# Antibody Fv variants against an RND transporter

The target was an RND transporter from Hyphomicrobiales.

Target sequence: MNGQLSVVRIDTGRAPSAPSQSSAQPAAANLPTVSGTVEKVDTGAGKITLDHGAIPNLNMDAMTMVFRAQDPAILKGVKAGDKVQFQADRVNGQISVISIRKAR

Starting Fv, with heavy and light chains each numbered sequentially: VH: QVQLVQSGAEVKKPGASVKVSCKGSGYTFRNSNMHWVRQAPGQRLEWIGEIQGYDDYKRYNQKFKGRVTLTVDISASTAYMELSSLRSEDTAVYYCARNGATVNTPAIWGQGTLVTVSS VL: DVVMTQSPLSLPVTPGEPASISCRSSQSLDSGHGRNNFNWYLQKPGQSPQLLIYGVSNRFSGVPDRFSGSGSGTDFTLKISRVEAEDVGVYYCMQKRFLPYTFGQGTKVEIK

The predicted pose of the binder on its target:
């Protein structure tokens, strides 16, 4: 077990935390989808800076802030200037992007 | 009701520092950005930087980097801007301003703090 | 830095008449990505700035509908359909796409 794997949410007691799993659990963790624009991506650090709308589940106003990516692989193909739809949550005390996709 | 109340006017000599405070009320301080903007007499507004109350994320206008420090004290619901090595051209009204709940731009402004730098 | 250029810089008006203020940016603010890349502020005499228009055309809470914003790219306009005495002050455009965020010179609107 290394630092890329977050604490598993209570579903089966196992430990996956890949972005591709965000769509697999709509009933247990219905995170709101938030619109944003990518200001910066730091793939090496697994971080992304988003200019985003309000994030209701975090009681967070519209702002620009740095997020950790729960799985750094979700940042592949995302670049500054992209419009995105994303979900965020607190994971082990860190505000993290759980899923992210480019908006068309 | 959201309010931002700033510290009182200050008179400083060149080379000194000033620390302006901005106390917020009526909202959860951690969950918003705080901007600092100044206005020299008869001049346009000039953005200094921003700090979010949630973590250590800060951005500065490079014009002020090395002389400006932005901090927050979450427990006191207070943001601070410290400007060092003051010059006469730093004479201005200094404003704090926070984003709106759904609007990512300065929306709620403090009353302003006049800083006068004179020899 | 992105330069914001307002025109006119001084705008004497008669109450009840329309007013129009232009703002031009030295770089495009459109890139398809900004959530609030272009905004308008009013600073009434002796007051702090107040947000009027965000994201080019959206009126902030409490702003009368006689204020409207439009534009794209590098050219933006604020219109007041019928100026009232309470509308006097200095109007600033602001860009928030590129660091540092920058404001225009201001347009002083006053009753003649």
């Amino acid at each position: 077990m290394n630092g890329q794997l977050s604490v598993v949410r209570i579903d089966t007691g196992r430990a996956p935390s890949a972005p591709s799993q965000s769509s697999a659990q709509p009933a247990a963790a219905n995170l709101p989808t938030v619109s944003g624009t990518v200001e910066k991506v730091d793939t090496g650090a697994g971080k992304i800076t988003l200019d985003h709308g309000a994030i209701p589940n975090l009681n967070m106003d519209a702002m620009t802030m740095v997020f950790r990516a729960q799985d750094p692989a979700i940042l592949k193909g995302v670049k500054a200037g992209d419009k995105v739809q994303f979900q965020a949550d607190r994971v082990n005390g860190q505000i993290s992007v759980i899923s992210i996709r480019k908006a068309r | 009701q959201v309010q931002l109340v700033q510290s009182g006017a200050e008179v400083k000599k060149p080379g000194a520092s000033v620390k302006v405070s901005c106390k917020g009320s009526g909202y959860t301080f951690r969950n918003s950005n705080m901007h600092w903007v100044r206005q020299a007499p008869g001049q346009r507004l000039e953005w200094i930087g921003e700090i979010q109350g949630y973590d250590d994320y800060k951005r500065y206008n490079q014009k002020f980097k090395g002389r400006v420090t932005l901090t927050v004290d979450i427990s006191a619901s207070t943001a601070y801007m410290e400007l060092s090595s003051l010059r006469s051209e730093d004479t201005a009204v200094y404003y704090c301003a926070r984003n709106g709940a759904t609007v990512n731009t300065p929306a709620i402004w403090g009353q302003g703090t006049l800083v006068t730098v004179s020899s | 830095d992105v330069v914001m250029t307002q025109s006119p810089l001084s705008l004497p008006v008669t109450p009840g008449e329309p007013a129009s203020i232009s703002c031009r940016s030295s770089q495009s603010l459109d890139s398809g990505h900004g959530r609030n890349n272009f905004n308008w502020y009013l600073q009434k005499p002796g007051q702090s700035p107040q947000l009027l228009i965000y994201g080019v055309s959206n009126r902030f809470s409490g702003v009368p509908d006689r204020f409207s914003g439009s534009g794209s790219g590098t050219d933006f306009t604020l219109k007041i359909s019928r100026v009232e005495a309470e509308d006097v002050g200095v109007y600033y455009c602001m860009q928030k796409r590129f660091l540092p965020y920058t404001f225009g010179q201001g347009t002083k609107v006053e009753i003649k």

All structures and binding outcomes reported here were computed by a model, and none was measured.

## 1. Heavy Asn104Asp

Heavy Asn104, in CDR-H3, had no stable target contact in the starting design. The Asn104Asp change seemed to hurt predicted binding, and the starting design remained the current lead. The variant could not be placed reliably on the target, so its contacts offered no explanation.

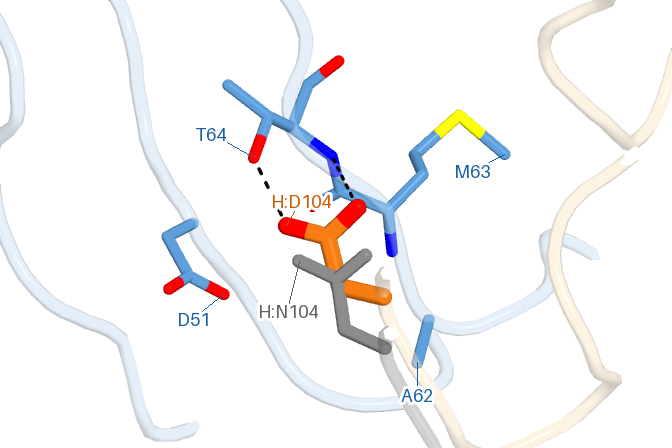
Heavy Asn104Asp, with the old side chain in gray, the new one in orange, and target Asp51, Ala62, Met63 and Thr64 in blue. In every panel, a dashed line is a polar contact in that particular model; a bond that most other predictions lack is treated as absent in the text.

## 2. Heavy Ala101Lys

This mutation put a long, positive side chain at heavy Ala101, another CDR-H3 residue without a consistent contact. Predicted affinity for the target worsened, and alanine was retained. No dependable pose emerged, leaving it unclear whether size or charge was responsible.

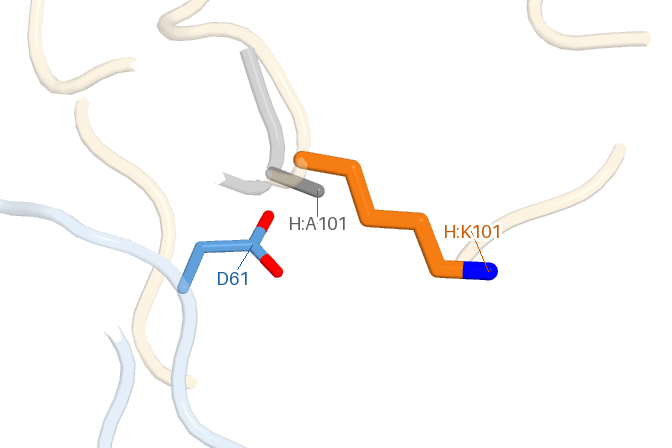
Heavy Ala101Lys with target Asp61, the variant superimposed on the earlier design's pose.

## 3. Heavy Asp55Asn

Heavy Asp55, in CDR-H2, had no persistent partner on the target and was exchanged for its neutral amide. With Asp55Asn in place, modelled binding rose, and the variant became the current lead.

The pose shifted, and Asn55 grazed target Met65 and Val66. Heavy Ser32 gained a hydrogen bond to target Asp61, while heavy Gln52 packed against target Met63 and hydrogen-bonded to the backbone of target Thr64. Removing a charge plausibly made it easier to approach this hydrophobic patch.

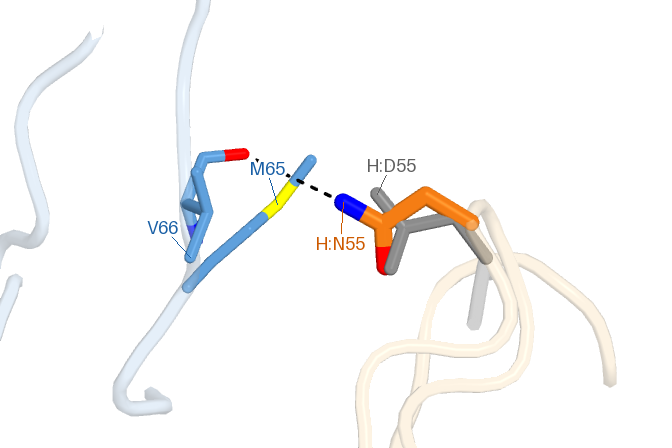
Heavy Asp55Asn with target Met65 and Val66.

## 4. Heavy Asn33Gln + heavy Val103Ile + light His33Asp

All three original residues made only marginal contact: heavy Asn33 (CDR-H1) with target Met63, heavy Val103 (CDR-H3) with target Ala62, and light His33 (CDR-L1) with target Thr37. Per the model, the combination enhanced recognition of the target, and all three mutations were carried forward.

Heavy Gln33 packed against Met63 and hydrogen-bonded to the target Thr64 backbone. Heavy Ile103 still only brushed Ala62, and light Asp33 skimmed target Thr37 and Lys83. Heavy Tyr57 gained packing with target Met65, while heavy Gln52 and Arg59 lost their Thr64 contacts. Glutamine's longer reach may have helped, but no mutation was tested alone.

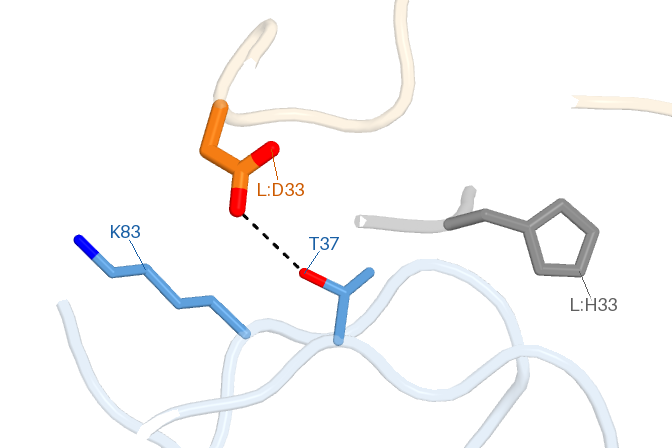
Light His33Asp with target Thr37 and Lys83, the previous binder superimposed on the new pose.

## 5. Heavy Arg59Phe

Heavy Arg59, in CDR-H2, formed a salt bridge with target Glu39. The computed binding outcome for Arg59Phe, relative to the current lead, was a loss.

Phe59 found no lasting contact. Heavy Tyr57 lost its packing with target Met65 and Val66, and heavy Gln52 replaced heavy Gln33 in bonding to the target Thr64 backbone. Light Arg35 picked up Glu39 and light Asp33 packed against target Thr37, apparently without making up the difference.

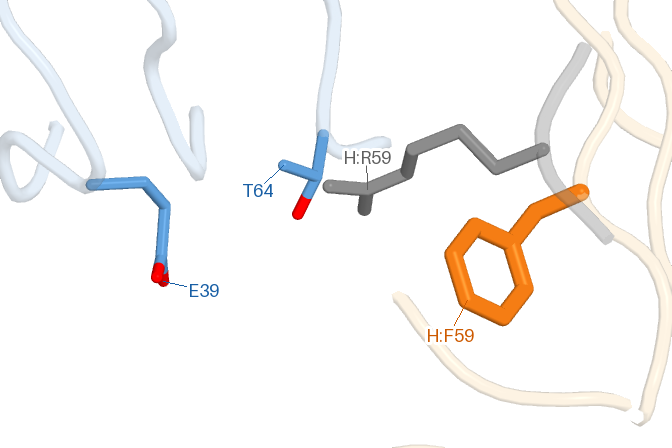
Heavy Arg59Phe with target Glu39 and Thr64.

## 6. Heavy Thr102Ala

Heavy Thr102, in CDR-H3, lightly touched target Ala54 and Ala62. The Thr102Ala change appeared to weaken predicted binding and was dropped. Alanine kept only the faint Ala62 contact. So small a difference explained little, although the branched threonine may have helped shape the loop.

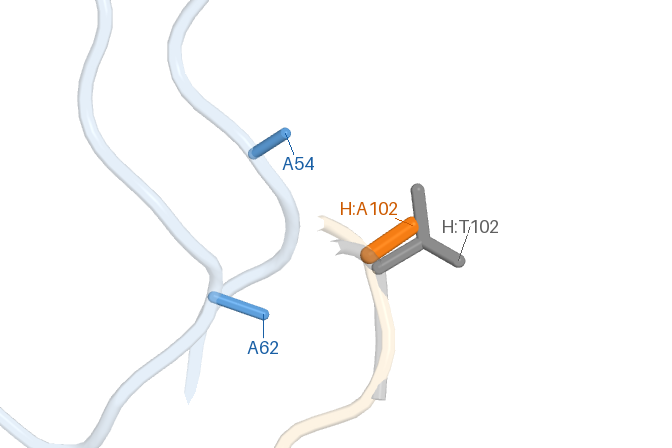
Heavy Thr102Ala with target Ala54 and Ala62.

## 7. Heavy Tyr57Val

This round substituted valine for heavy Tyr57, a CDR-H2 residue resting against target Met65 and Val66. Expected affinity declined, so tyrosine stayed. Val57 made no steady contact, although heavy Arg59 regained packing with target Thr64. Valine is hydrophobic but was probably too short to reach the surface that the ring had covered.

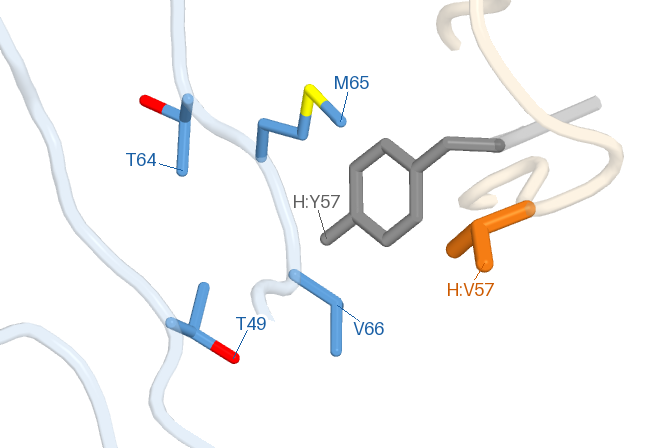
Heavy Tyr57Val with target Thr49, Thr64, Met65 and Val66.

## 8. Heavy Ser32Arg

In the current lead, heavy Ser32 of CDR-H1 only brushed target Asp61 and Met63. With Ser32Arg in place, predicted binding fell sharply, and the mutation was discarded.

Arg32 nevertheless packed against Asp61 and formed a salt bridge with it. Heavy Asn31 also gained a hydrogen bond to the target Leu58 backbone and packing with target Met60. These additions did not explain the loss; accommodating a large, charged side chain may have cost more than they returned.

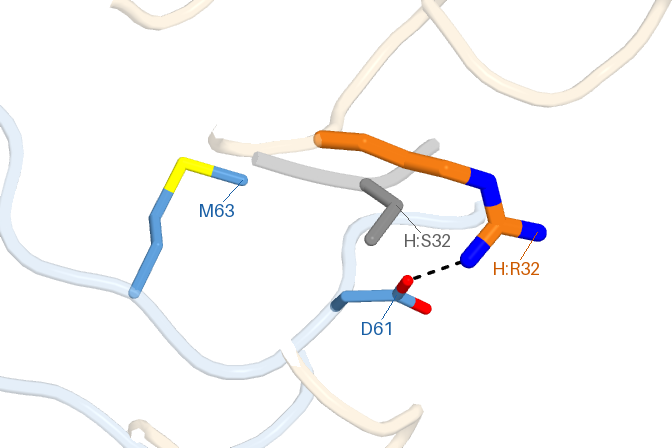
Heavy Ser32Arg with target Asp61 and Met63.

## 9. Heavy Arg59Met + light Asp33Gln + light Arg35Leu

Three charged residues were made neutral. Heavy Arg59 had paired with target Glu39, light Asp33 had grazed target Thr37 and Lys83, and light Arg35, also in CDR-L1, had no stable contact. According to the model, the set greatly impaired recognition of the target, and none of it was kept.

No reliable pose was obtained. Removal of the Glu39 salt bridge may have contributed, in line with round 5, but the three effects could not be separated.

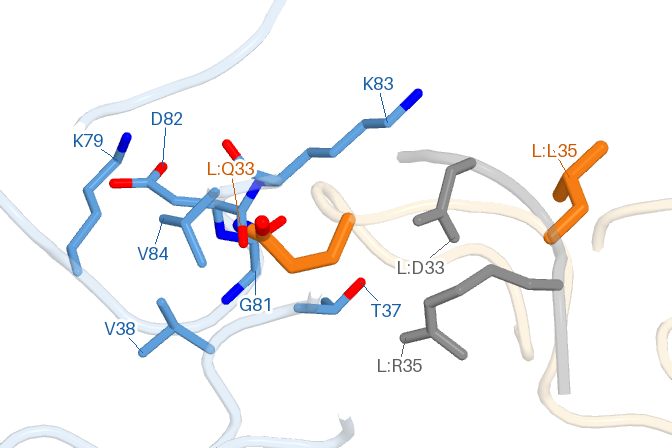
Light Asp33Gln + light Arg35Leu superimposed on the earlier design's pose, with target residues including Thr37, Gly81, Asp82 and Lys83.

## 10. Light Asn36Tyr

Light Asn36, in CDR-L1, made slight contact with target Asp51. Against the current lead, the predicted binding outcome for Asn36Tyr was a large loss.

Tyr36 likewise only grazed Asp51. New hydrogen bonds linked heavy Gln52 to the target Thr64 backbone and the light Gly32 backbone to target Lys83. The contacts did not account for the result, though a bulky ring may have fitted poorly beside the carboxylate.

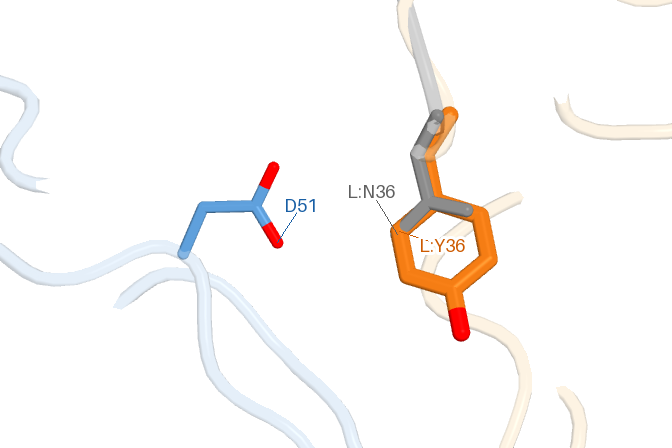
Light Asn36Tyr with target Asp51.

## 11. Heavy Asn104Arg

By this round, heavy Asn104 hydrogen-bonded to target Asp51, Thr64 and the Met63 backbone, and packed against target Ala62 and Met63. The Asn104Arg change seemed to hurt modelled binding severely and was not adopted. The variant had no trustworthy pose. Arginine could in principle pair with Asp51, but it was probably too long to reproduce the compact amide's network.

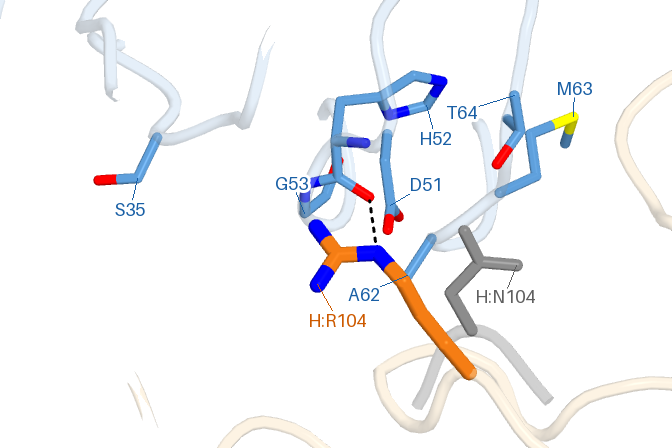
Heavy Asn104Arg with target residues including Asp51, Ala62, Met63 and Thr64.

## 12. Heavy Ser32Lys

Heavy Ser32, in light contact with target Asp61 and Met63, was next changed to lysine. Predicted affinity worsened, though less than with arginine, and serine remained.

Lys32 made the same packing and salt bridge with Asp61, and heavy Asn31 again engaged target Leu58 and Met60. Together, the two variants suggested that small size mattered more here than complementary charge.

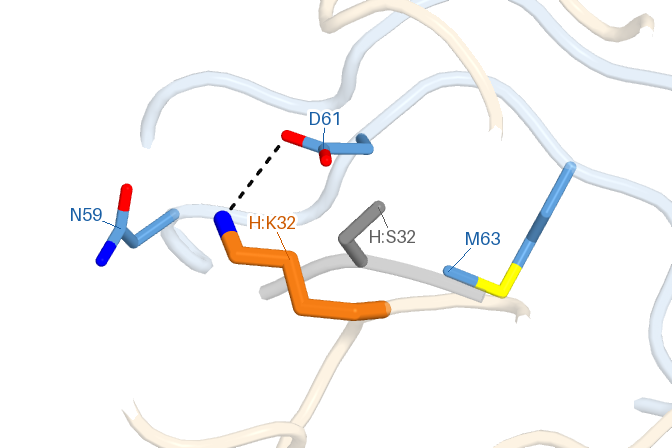
Heavy Ser32Lys with target Asn59, Asp61 and Met63.

## 13. Heavy Ala107Gly

Heavy Ala107, near the end of CDR-H3, had no consistent contact with the target. With glycine in its place, computed binding dropped steeply, and the current lead stood.

Gly107 made no stable contact either. Heavy Tyr57 lost its packing with target Met65, while hydrogen bonds formed from heavy Thr28 to target Asn59 and from heavy Gln52 to the target Thr64 backbone. The effect was presumably indirect, perhaps because glycine loosened the base of the loop.

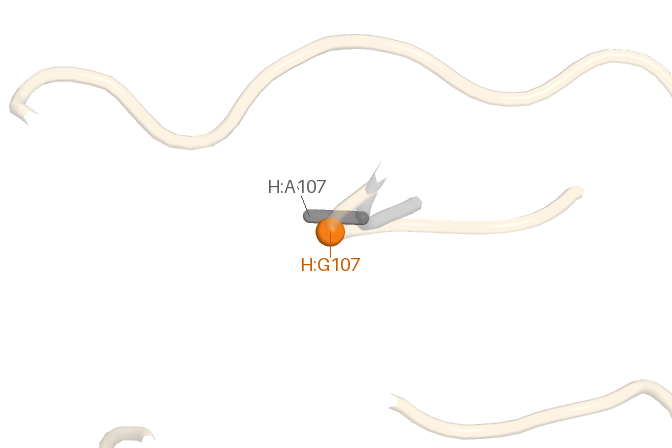
Heavy Ala107Gly, with no target residue near enough to be drawn.

## 14. Heavy Gln52Asn

Heavy Gln52, in CDR-H2, lay against target Met63 and was shortened by one methylene group. Per the model, Gln52Asn improved recognition of the target, and this variant became the current lead. Asn52 also packed against Met63, so the contacts gave no clear reason. The shorter amide may have provided the same packing with less flexibility to lose.

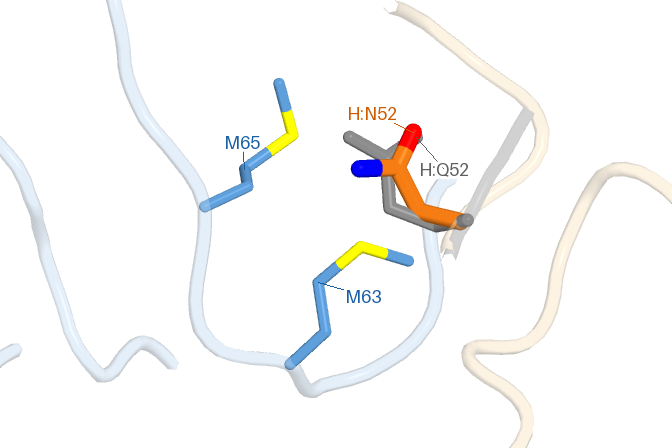
Heavy Gln52Asn with target Met63 and Met65, the previous binder superimposed on the new pose.

## 15. Heavy Asn99His

Heavy Asn99, in CDR-H3, hydrogen-bonded to the backbone of target Ala62. Compared with the current lead, Asn99His gave a large loss in predicted binding.

His99 kept that bond and added packing with target Asp61 and Met63. However, heavy Ser32 lost the hydrogen bond to Asp61 that it made in the current lead. The larger ring may have crowded the polar contacts around this aspartate.

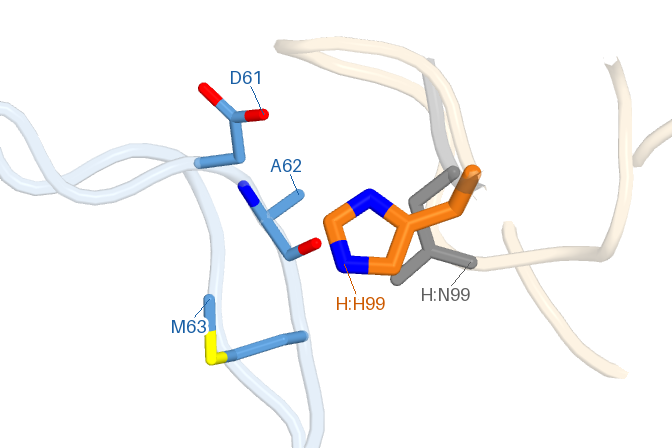
Heavy Asn99His with target Asp61, Ala62 and Met63.

## 16. Heavy Ser32Ile + heavy Tyr57Thr + heavy Arg98Phe

Heavy Ser32 hydrogen-bonded to target Asp61, and heavy Arg98 (CDR-H3) formed a salt bridge with the same residue. Heavy Tyr57 covered target Thr49, Met65 and Val66. The combined change appeared to weaken predicted binding greatly and was rejected.

The variant could not be positioned with confidence. Replacing two polar partners of Asp61 with hydrophobic residues and removing the tyrosine ring were plausible causes, but no single mutation could be blamed.

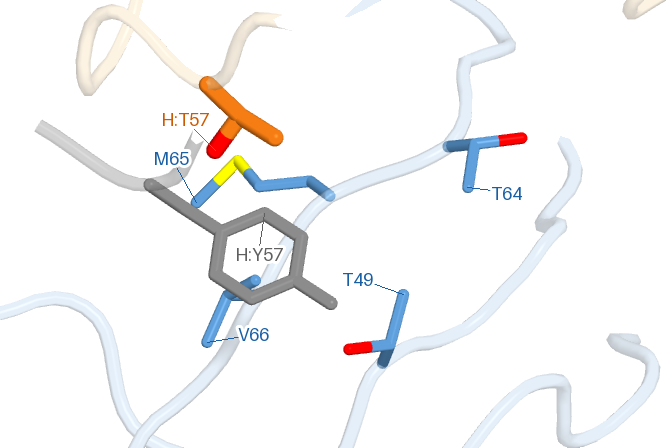
Heavy Tyr57Thr with target Thr49, Thr64, Met65 and Val66.

## Final design and predicted preferences

The best design was the round 14 variant, carrying heavy Asn33Gln + heavy Gln52Asn + heavy Asp55Asn + heavy Val103Ile + light His33Asp. Its predicted binding was far better than that of the starting design, and its interface was modelled with confidence.

Final sequence: VH: QVQLVQSGAEVKKPGASVKVSCKGSGYTFRNSQMHWVRQAPGQRLEWIGEINGYNDYKRYNQKFKGRVTLTVDISASTAYMELSSLRSEDTAVYYCARNGATINTPAIWGQGTLVTVSS VL: DVVMTQSPLSLPVTPGEPASISCRSSQSLDSGDGRNNFNWYLQKPGQSPQLLIYGVSNRFSGVPDRFSGSGSGTDFTLKISRVEAEDVGVYYCMQKRFLPYTFGQGTKVEIK

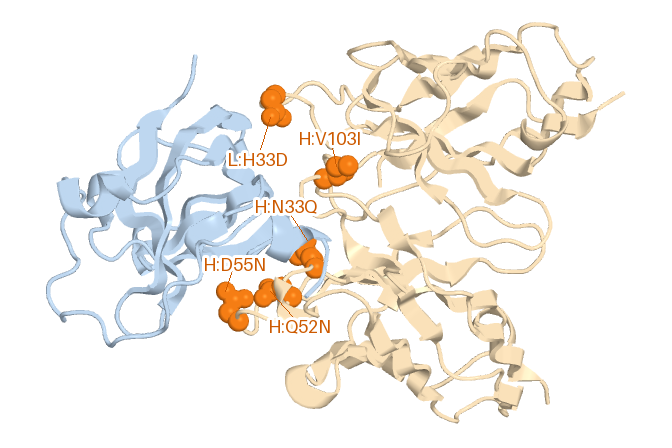
The whole final complex, with the target in pale blue, the binder in pale orange and the side chains that differ from the start as orange spheres.

The predictions favored compact polar side chains along the target stretch from Asn59 to Val66, often bonded to its backbone. Heavy Asn31, Asn99, Asn104, Gln33 and Asn55 engaged the backbones of target Asn59, Ala62, Met63, Thr64 and Val66, respectively. At heavy 55, a neutral amide was preferred to an acid.

The hydrophobic side chains of that stretch were covered by rings and amides. Heavy Tyr54 lay against target Met60 and Met63, heavy Gln33 and Asn52 against Met63, and heavy Tyr57 against target Thr49, Met65 and Val66. Three target acids had polar partners: Asp61 had heavy Ser32 and Arg98, Glu39 had heavy Arg59, and Asp51 had heavy Asn104 and light Asn36.

The predictions disfavored larger residues at heavy 32, heavy 99 and light 36, lysine at heavy 101, and either charge at heavy 104. They also argued against removing the heavy Tyr57 ring or the heavy Arg59 charge, and against trimming heavy Thr102 or Ala107, even though those two made little or no contact. Overall, they favored well-fitted amides and a small serine over bulkier replacements, even ones that added packing or a salt bridge.